# Nanobody variants against a probable phosphoglycerate mutase

The target is a probable phosphoglycerate mutase from Alphaproteobacteria.

Target sequence: MTAKIYLVRHGETEWNRDDRMQGQQDSLLTAKGRAQAKQTGRALARVGADNLPTWVSPLGRAVATSALIAEEVALGPVMLEPRVKEVGLGSWEGWTGEEIARFHGEALADIPRSAWGFYSPDGEGFELAASRVREWLGERTESAILVIAHGMIGRVFRGLLTSMTPEEAMISNVPQDAIWCFHEGHLTELAVEGLS

Starting nanobody, numbered sequentially rather than by an antibody scheme: EVQLVESGGGLVQPGRSLTLSCAASGFIFDDDAMGWYRQAPGKQRELVALIYGSFTAYADSVKGRFTISRDNAKNSIYLQMNSLRPEDTALYYCAKFNFPRKPGSSSPLDYWGQGTQVTVSS

Structure prediction before any mutation:
């Protein structure tokens, strides 16, 4: 993979604020989330990441984020791409971390809290999510692209595009106030705040 | 009550064009996110086009061939489908997304119509 990939996580949602697992369900962007999306668009413009072919998760929070980004930076062709949807969490979708800890905490005792979503019993898991992202990545021929997606699927991208093991990738954190840029096996984090 | 009524489907030969229409009522139409889904027999439902204000997005399989548009005065969205292929054969649904109003306790699709059939066959 020689393409430069700009990965953007959607802005803060109500369920992010409430510590609720979203998976392939959805919640509205907060006022902060809408501001994050616009700030991200301005940051993309400043680093010259304009007019890029763009793939957007069809989940509503990613679409709403994309629309706000497009107000601040010109995008190239915009495609809806189901293979970059958030990792499916099955029956855990809508649960808080506290609820998961209450009913499943003993089984998760040796697993860092940040990785719990990958261990939902009826969820997709890291390997199935990696399979669909790898398939999509294999179809890319562009020199640079923009992807607007989610936190857990962003960790899957990191596991596929860097030297990280799946275990290391699963516990990493995808920011909502920065852009992840993947190029030639390396990740650079581009902060969006402090843009004066 | 939100109502979405699709029309314009039919049987066409490969390479031809169709325009689908969706008349909407029961909500304030202006700048809501709307789109078109399709479902072929035995396949999962696919979001093929979305419009949200001036923002548009398309499934990769239809990009360059399909165009979504909105006419707020007629409370309608349209799907112009050019260069139709047998793989485009499906039941096409107009959809209203619930992005700005409802917490994400449900899917982004709260409402859709009964659908209009498009069949592309030689």
């Amino acid at each position: 993979m020689t393409a430069k990939i700009y990965l953007v996580r959607h802005g803060e949602t109500e369920w992010n604020r409430d510590d609720r697992m979203q998976g392939q369900q959805d919640s509205l962007l907060t006022a902060k989330g809408r501001a994050q999306a616009k700030q991200t668009g301005r940051a993309l413009a400043r680093v010259g990441a304009d007019n890029l072919p763009t793939w957007v998760s069809p989940l509503g929070r990613a679409v709403a984020t994309s629309a706000l980004i497009a107000e601040e930076v010109a995008l190239g062709p915009v495609m809806l791409e189901p293979r970059v949807k958030e990792v499916g969490l099955g029956s855990w979708e809508g649960w808080t971390g506290e609820e998961i800890a209450r009913f499943h905490g003993e089984a998760l005792a040796d697993i860092p809290r940040s990785a719990w979503g990958f261990y939902s019993p009826d969820g997709e898991g890291f390997e199935l999510a990696a399979s669909r992202v790898r398939e999509w990545l294999g179809e890319r021929t562009e020199s640079a692209i923009l992807v607007i997606a989610h936190g857990m699927i962003g960790r899957v991208f990191r596991g596929l595009l860097t030297s990280m093991t799946p275990e290391e990738a699963m516990i990493s954190n995808v920011p909502q106030d920065a852009i992840w840029c993947f190029h030639e096996g390396h990740l650079t984090e581009l902060a969006v705040e402090g843009l004066s | 009550e939100v109502q979405l009524v699709e029309s314009g489907g039919g049987l066409v030969q490969p390479g031809r064009s169709l325009t689908l229409s969706c008349a909407a009522s029961g909500f304030i139409f202006d700048d809501d996110a709307m789109g078109w889904y399709r479902q072929a027999p035995g396949k999962q439902r696919e979001l093929v086009a979305l419009i949200y204000g001036s923002f548009t997005a398309y499934a990769d399989s239809v990009k360059g061939r399909f165009t979504i548009s909105r006419d707020n005065a007629k409370n309608s969205i349209y799907l112009q489908m050019n260069s139709l292929r047998p793989e485009d054969t499906a039941l096409y649904y107009c959809a209203k997304f619930n992005f700005p109003r409802k917490p994400g306790s449900s899917s982004p699709l709260d409402y859709w119509g009964q659908g209009t059939q498009v069949t592309v066959s030689s």

Every structure and outcome here is a computed view of the interface, and none comes from an experiment.

## The CDR2 patch and the CDR3 loop

Q: Step 1 takes the starting nanobody as the template, the best design so far. Would I expect to regret ordering Phe55Leu, Ala57Ile and Ser105Ile?

A: Probably; predicted binding is far worse. In the template, Phe55 lies against target Ser66, Ala67, Ala70 and Val78, Ala57 meets target Val78 and Leu80, and Ser105 only grazes the target. The variant has no reliable placement. Losing the broad ring or crowding position 57 could be responsible.

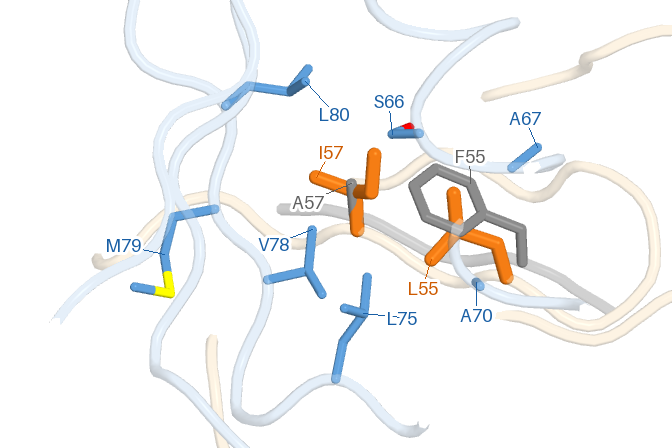
Phe55Leu and Ala57Ile near target Ala67, Val78 and Leu80, with old side chains gray, new ones orange and target residues blue. Throughout, dashed lines are the polar contacts of just the one model drawn; the text follows the consensus of the predictions, so the two can differ.

Q: In which direction do Ala33Val, Phe97Tyr and Phe99Met push binding in step 2?

A: Sharply upward in the prediction, and this variant becomes the template. Neither Ala33 nor Phe97 has a stable contact, whereas Val33 reaches target Val63 and Tyr97 rests along target Pro58, Leu59 and Gly60. Tyr97 also hydrogen-bonds to the backbone of that proline, which a phenylalanine side chain cannot do. Flexible Met99 keeps the contact with target Gly60 and trades target Val63 for Asp26 and Leu28.

The binder also shifts. Its Leu50 moves from target Val63 to Pro58 and Leu80, its Leu47 gains target Pro58, and its Tyr58 loses a backbone hydrogen bond to target Val78. No single substitution can take the credit.

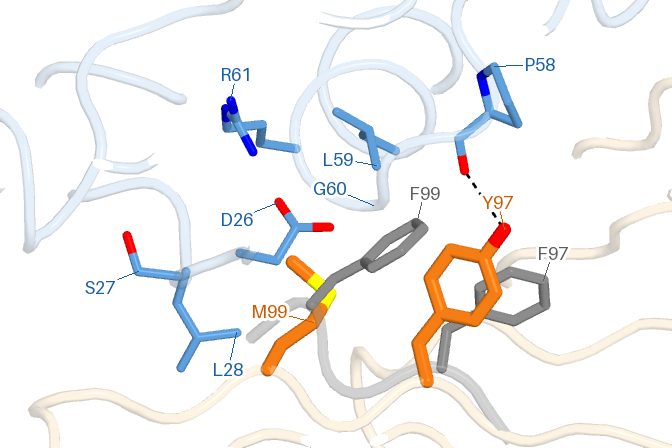
Phe99Met and Phe97Tyr near target Asp26, Leu28, Pro58 and Gly60, with the old binder laid onto the new pose.

Q: Does step 3, with Met99Thr, Pro100Asn and Lys102Asn, compromise recognition of the target?

A: No, predicted recognition is about the same, and the template stays. The shorter Thr99 keeps target Asp26 and Leu28 but misses Gly60. Binder positions 100 and 102 shed faint contacts, and Arg101 loses a backbone hydrogen bond to target Trp15. These contacts appear dispensable here.

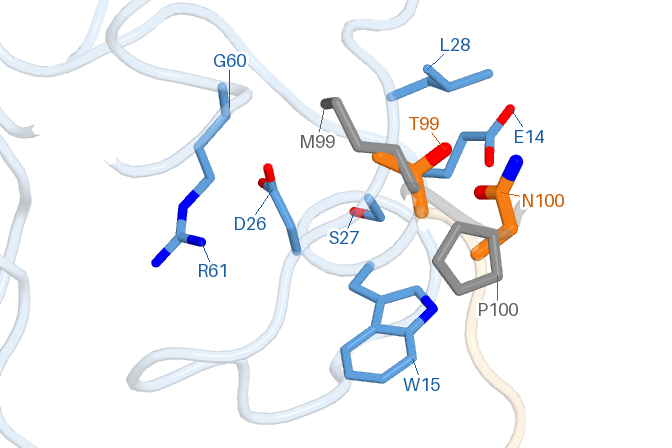
Met99Thr and Pro100Asn beside target Trp15, Asp26, Leu28 and Gly60.

## The nonpolar center

Q: Is step 4, Leu50Lys, a substitution I would regret ordering?

A: Probably; modelled binding falls steeply. Binder Leu50 sits against target Pro58 and Leu80, and the lysine variant finds no dependable pose. The likely cause is a charge placed against nonpolar side chains that cannot replace the water around it.

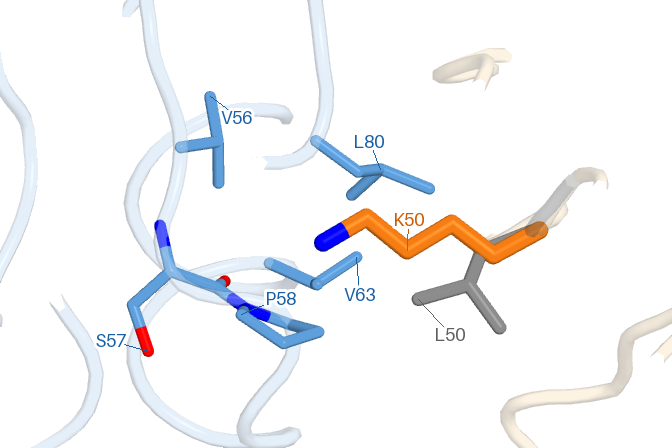
Leu50Lys near target Pro58, Val63 and Leu80, with the variant laid onto the template's pose.

Q: Which way does step 5, with Val33Trp, Tyr52Arg and Tyr58Phe, move binding?

A: Far downward, by prediction. The template's Val33 touches target Val63, and its Tyr52 covers target Ala64 and Ala67. The variant cannot be placed with confidence, perhaps because tryptophan is too bulky or arginine suits this nonpolar helix face poorly. Binder Tyr58 bonds to target Leu80 through its backbone, which phenylalanine could in principle do too.

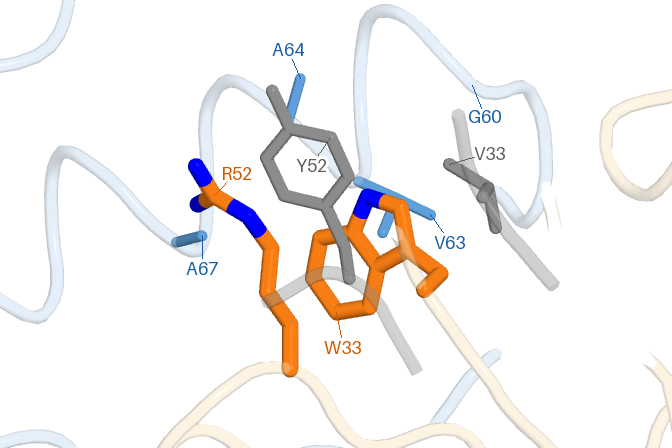
Val33Trp and Tyr52Arg beside target Val63, Ala64 and Ala67.

## CDR3 and its neighbors

Q: Does Pro100Arg, in step 6, compromise recognition?

A: No, predicted recognition improves, and the variant becomes the template. Pro100 only brushes target Trp15, Asp26, Ser27 and Leu28, while Arg100 settles against Leu28. Binder Met99 gains a backbone-to-backbone hydrogen bond with that leucine, and Arg101 exchanges its bond to target Trp15 for one to Gln25. No salt bridge appears, so the benefit may come from arginine's long chain or from freeing the backbone of proline's ring.

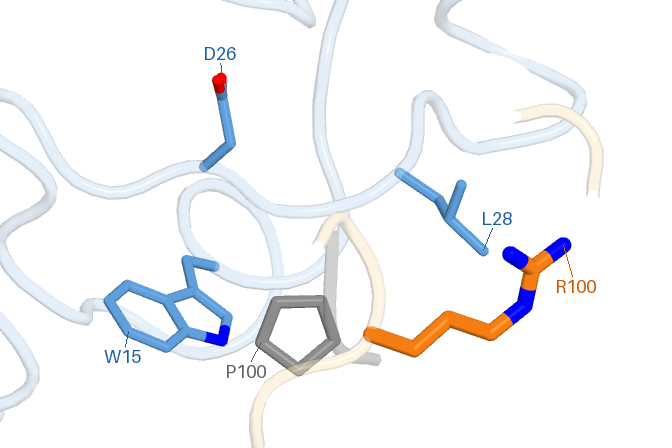
Pro100Arg beside target Trp15, Asp26 and Leu28.

Q: Would I regret ordering step 7, with Leu50Trp, Asn98Lys and Pro103Ile?

A: Probably; computed binding is much worse. In the template, Leu50 meets target Pro58 and Leu80, Asn98 grazes target Asp26, and Pro103 rests on target Trp15 and Arg20. No trustworthy pose emerges for comparison. An oversized ring at position 50 is a plausible cause, though the other substitutions may contribute.

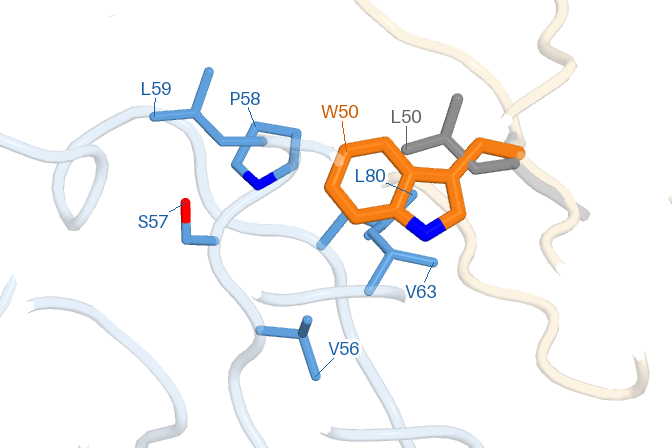
Leu50Trp near target Pro58, Val63 and Leu80, with the variant laid onto the template's pose.

Q: In which direction do Val33Ile, Leu109Asp and Asp110Leu push binding in step 8?

A: Nowhere much; predicted binding stays put, as does the template. Ile33 keeps target Val63 and adds Gly60, Asp109 has less contact with target Gln25 than leucine does, and position 110 has no steady partner either way. Position 33 seems to have room for an extra carbon, although a gain and a loss could be cancelling.

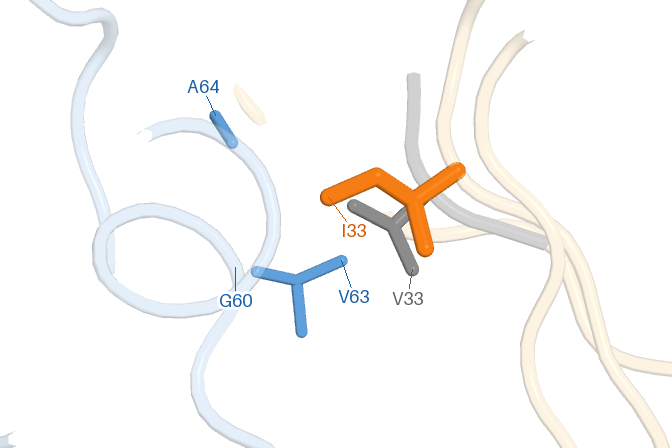
Val33Ile beside target Gly60, Val63 and Ala64.

Q: Does step 9, with Phe55Val, Ala57Thr and Tyr97Asn, compromise recognition?

A: Yes, predicted recognition suffers badly. The template's Phe55 spans target Val63, Ser66, Ala67 and Ala70, its Ala57 meets target Leu80, and its Tyr97 covers target Pro58 through Gly60. The variant has no convincing placement, plausibly because it loses both rings while adding a branched, polar group beside a target leucine.

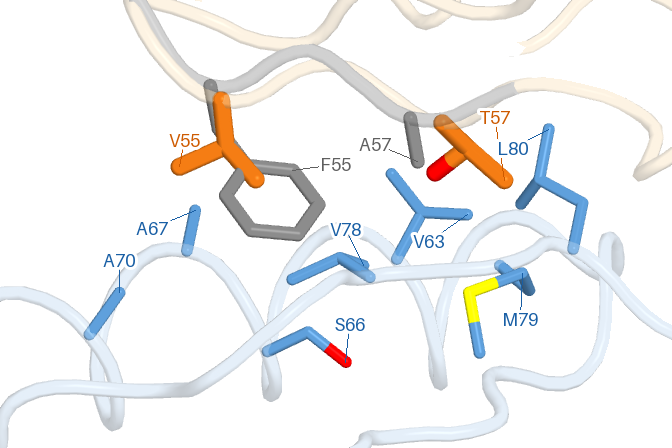
Phe55Val and Ala57Thr near target Val63, Ala67 and Leu80, with the variant laid onto the template's pose.

Q: Are Tyr97Trp, Arg100His and Arg101Tyr, in step 10, an order I would regret?

A: Probably; predicted binding gets worse. Trp97 keeps the hydrogen bond to the backbone of target Pro58 but loses tyrosine's packing. His100 still meets target Leu28, and Tyr101 lies against target Trp15 and Gln25 without arginine's hydrogen bond. Binder Leu50 gains target Val63, but Phe55 loses target Ala70 and Met99 loses its backbone bond. The fit of the ring at 97 may matter alongside its hydrogen bond.

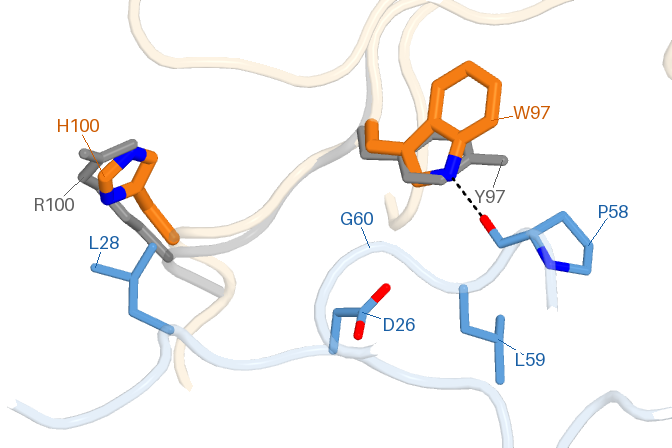
Tyr97Trp and Arg100His beside target Leu28, Pro58, Leu59 and Gly60.

Q: Where does step 11, with Val33Ile, Asn98Lys and Arg101Ser, send binding?

A: Downward, in the prediction. Ile33 again adds target Gly60, and Lys98, like asparagine, only skims target Asp26. Ser101 keeps a hydrogen bond to target Gln25, touches Trp15 and bonds to the backbone of Asp26. Binder Arg100 gains a salt bridge to target Glu14, and Ala57 and Tyr58 regain target Val78, while Met99 loses target Asp26. These changes are mostly gains and do not explain the decline.

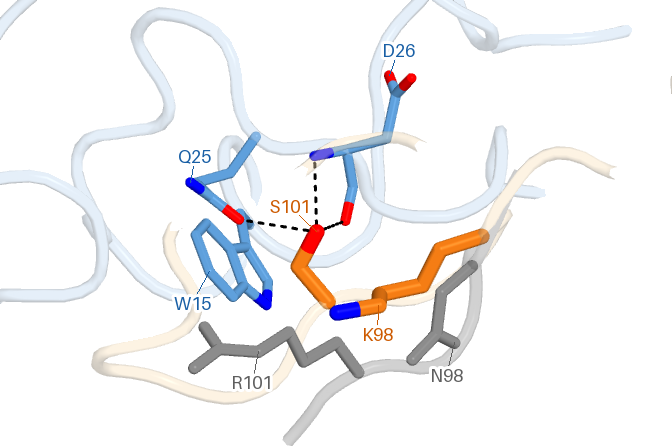
Arg101Ser and Asn98Lys beside target Trp15, Gln25 and Asp26.

Q: Does Pro103Tyr, in step 12, compromise recognition?

A: No, modelled recognition is essentially unaffected, and the template is kept. Proline touches target Trp15 and Arg20, whereas tyrosine touches target Arg20 and Gly94. This looks like an even trade at a position with room for a larger ring.

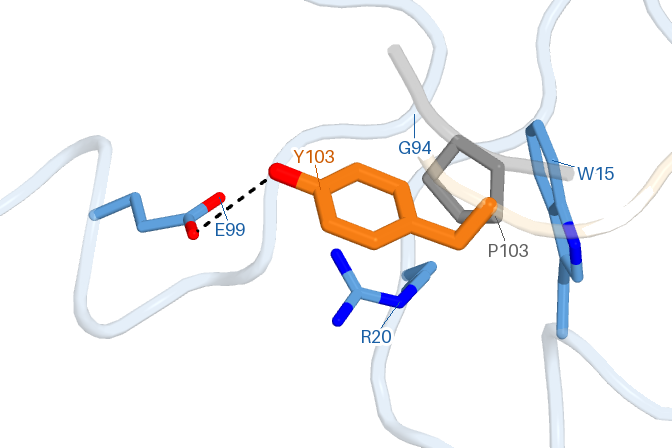
Pro103Tyr beside target Trp15, Arg20 and Gly94.

## The target's strand and loops

Q: Would I regret ordering Ala57Gln in step 13?

A: Probably; predicted binding drops sharply. Binder Ala57 sits against target Leu80, just where binder Tyr58 pairs with the target strand, and glutamine leaves no reliable pose. Backbones this close probably leave little space for a long, polar side chain. That fits the earlier isoleucine and threonine variants, though neither isolates the position.

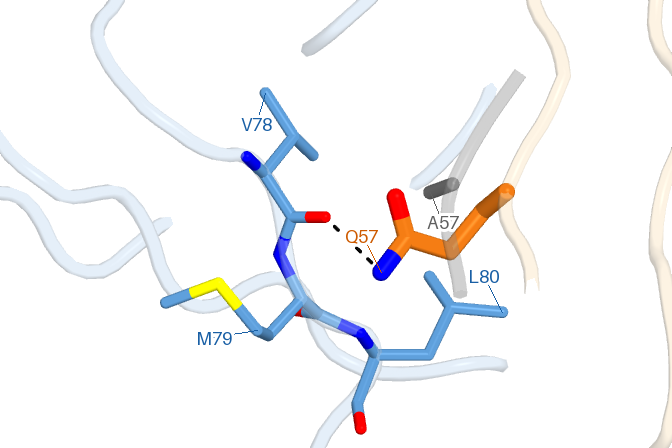
Ala57Gln beside target Val78, Met79 and Leu80.

Q: In which direction do Tyr97Ile, Asn98Pro and Arg101Ser push binding in step 14?

A: Steeply downward, as computed. Ile97 loses tyrosine's hydrogen bond and packing around target Pro58, while Pro98 still only grazes target Asp26. Ser101 touches target Gln25 without arginine's hydrogen bond and bonds to the backbone of Asp26. Binder Pro103 loses target Trp15, and Leu109 loses target Gln25. The missing tyrosine is a likely cause, but proline may also distort the loop.

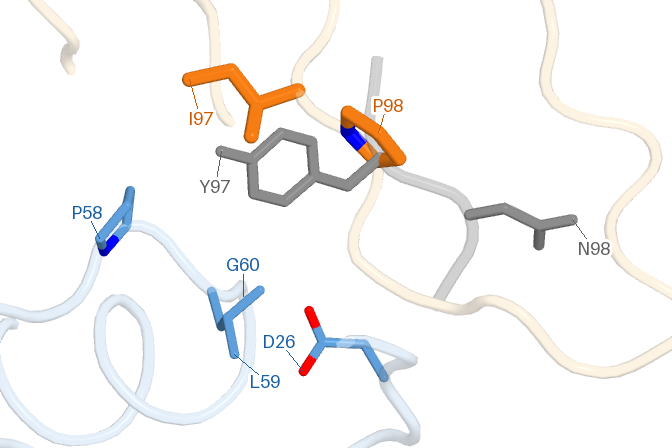
Tyr97Ile and Asn98Pro beside target Asp26, Pro58, Leu59 and Gly60.

Q: Does step 15, with Ala57Gln, Tyr97Leu and Met99Phe, compromise recognition?

A: Yes, predicted recognition is far poorer, and the binder sits differently. Gln57 leaves target Leu80 for Leu29 and Ala64, Leu97 leaves the target's Pro58 loop and merely brushes Ala67, and Phe99 moves from target Asp26, Leu28 and Gly60 to Val56, Val78 and Leu80. Ala57Gln is damaging alone, so the share of the other substitutions is unclear.

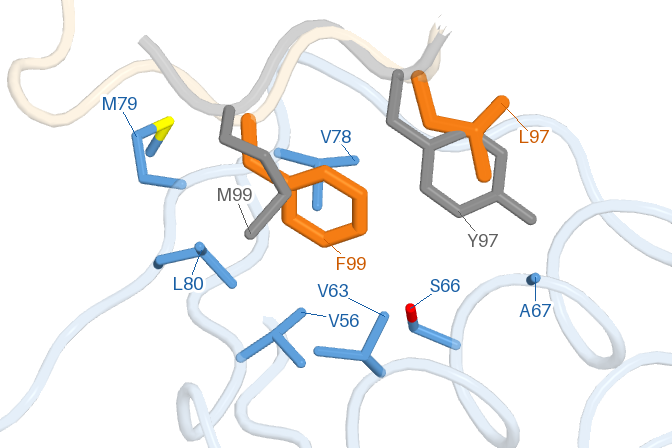
Met99Phe and Tyr97Leu near target Val56, Ala67, Val78 and Leu80, with the old binder laid onto the new pose.

Q: Is step 16, with Ala57Gln, Met99Phe and Leu109Pro, one I would regret ordering?

A: Probably; expected binding is far worse. In the template, Ala57 meets target Leu80, Met99 meets target Asp26, Leu28 and Gly60, and Leu109 meets target Gln25. The variant cannot be reliably placed, and glutamine at 57 could account for that by itself.

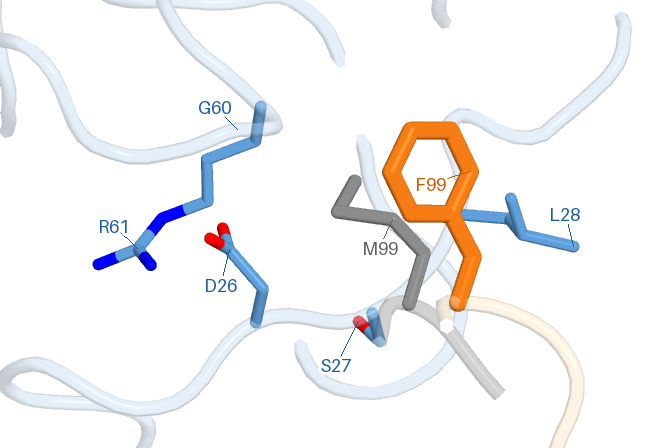
Met99Phe near target Asp26, Leu28 and Gly60, with the variant laid onto the template's pose.

## The whole interface

The best design is the template from step 6, carrying Ala33Val, Phe97Tyr, Phe99Met and Pro100Arg. Its interface is confidently modelled, and its predicted binding is far better than the start's.

Final sequence: EVQLVESGGGLVQPGRSLTLSCAASGFIFDDDVMGWYRQAPGKQRELVALIYGSFTAYADSVKGRFTISRDNAKNSIYLQMNSLRPEDTALYYCAKYNMRRKPGSSSPLDYWGQGTQVTVSS

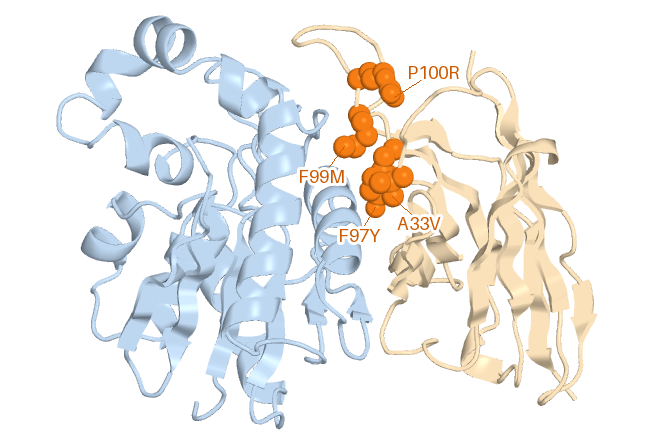
The final complex, with the target pale blue, the binder pale orange and side chains that differ from the start as orange spheres.

The predictions favor a closely fitted nonpolar center. Binder Leu47 and Leu50 cover target Pro58 and Leu80, valine or isoleucine at 33 meets target Val63, and the rings of Tyr52 and Phe55 lie on the target helix. Along the target strand, they favor a small alanine at 57 beside the backbone bond of Tyr58, with binder Asp60 and Lys63 against target Met79.

In CDR3, they favor tyrosine at 97, which both packs and hydrogen-bonds at target Pro58, and arginine over proline at 100, which joins Met99 on target Leu28. Position 103 accepts proline or tyrosine, and threonine at 99 is tolerated in one combination.

The clearest things to avoid are lysine at 50 and glutamine at 57. Combined substitutions also argue, less directly, against tryptophan at 33 or 50, smaller side chains at 55 and replacing Tyr97. Extra contacts alone do not ensure better predicted binding.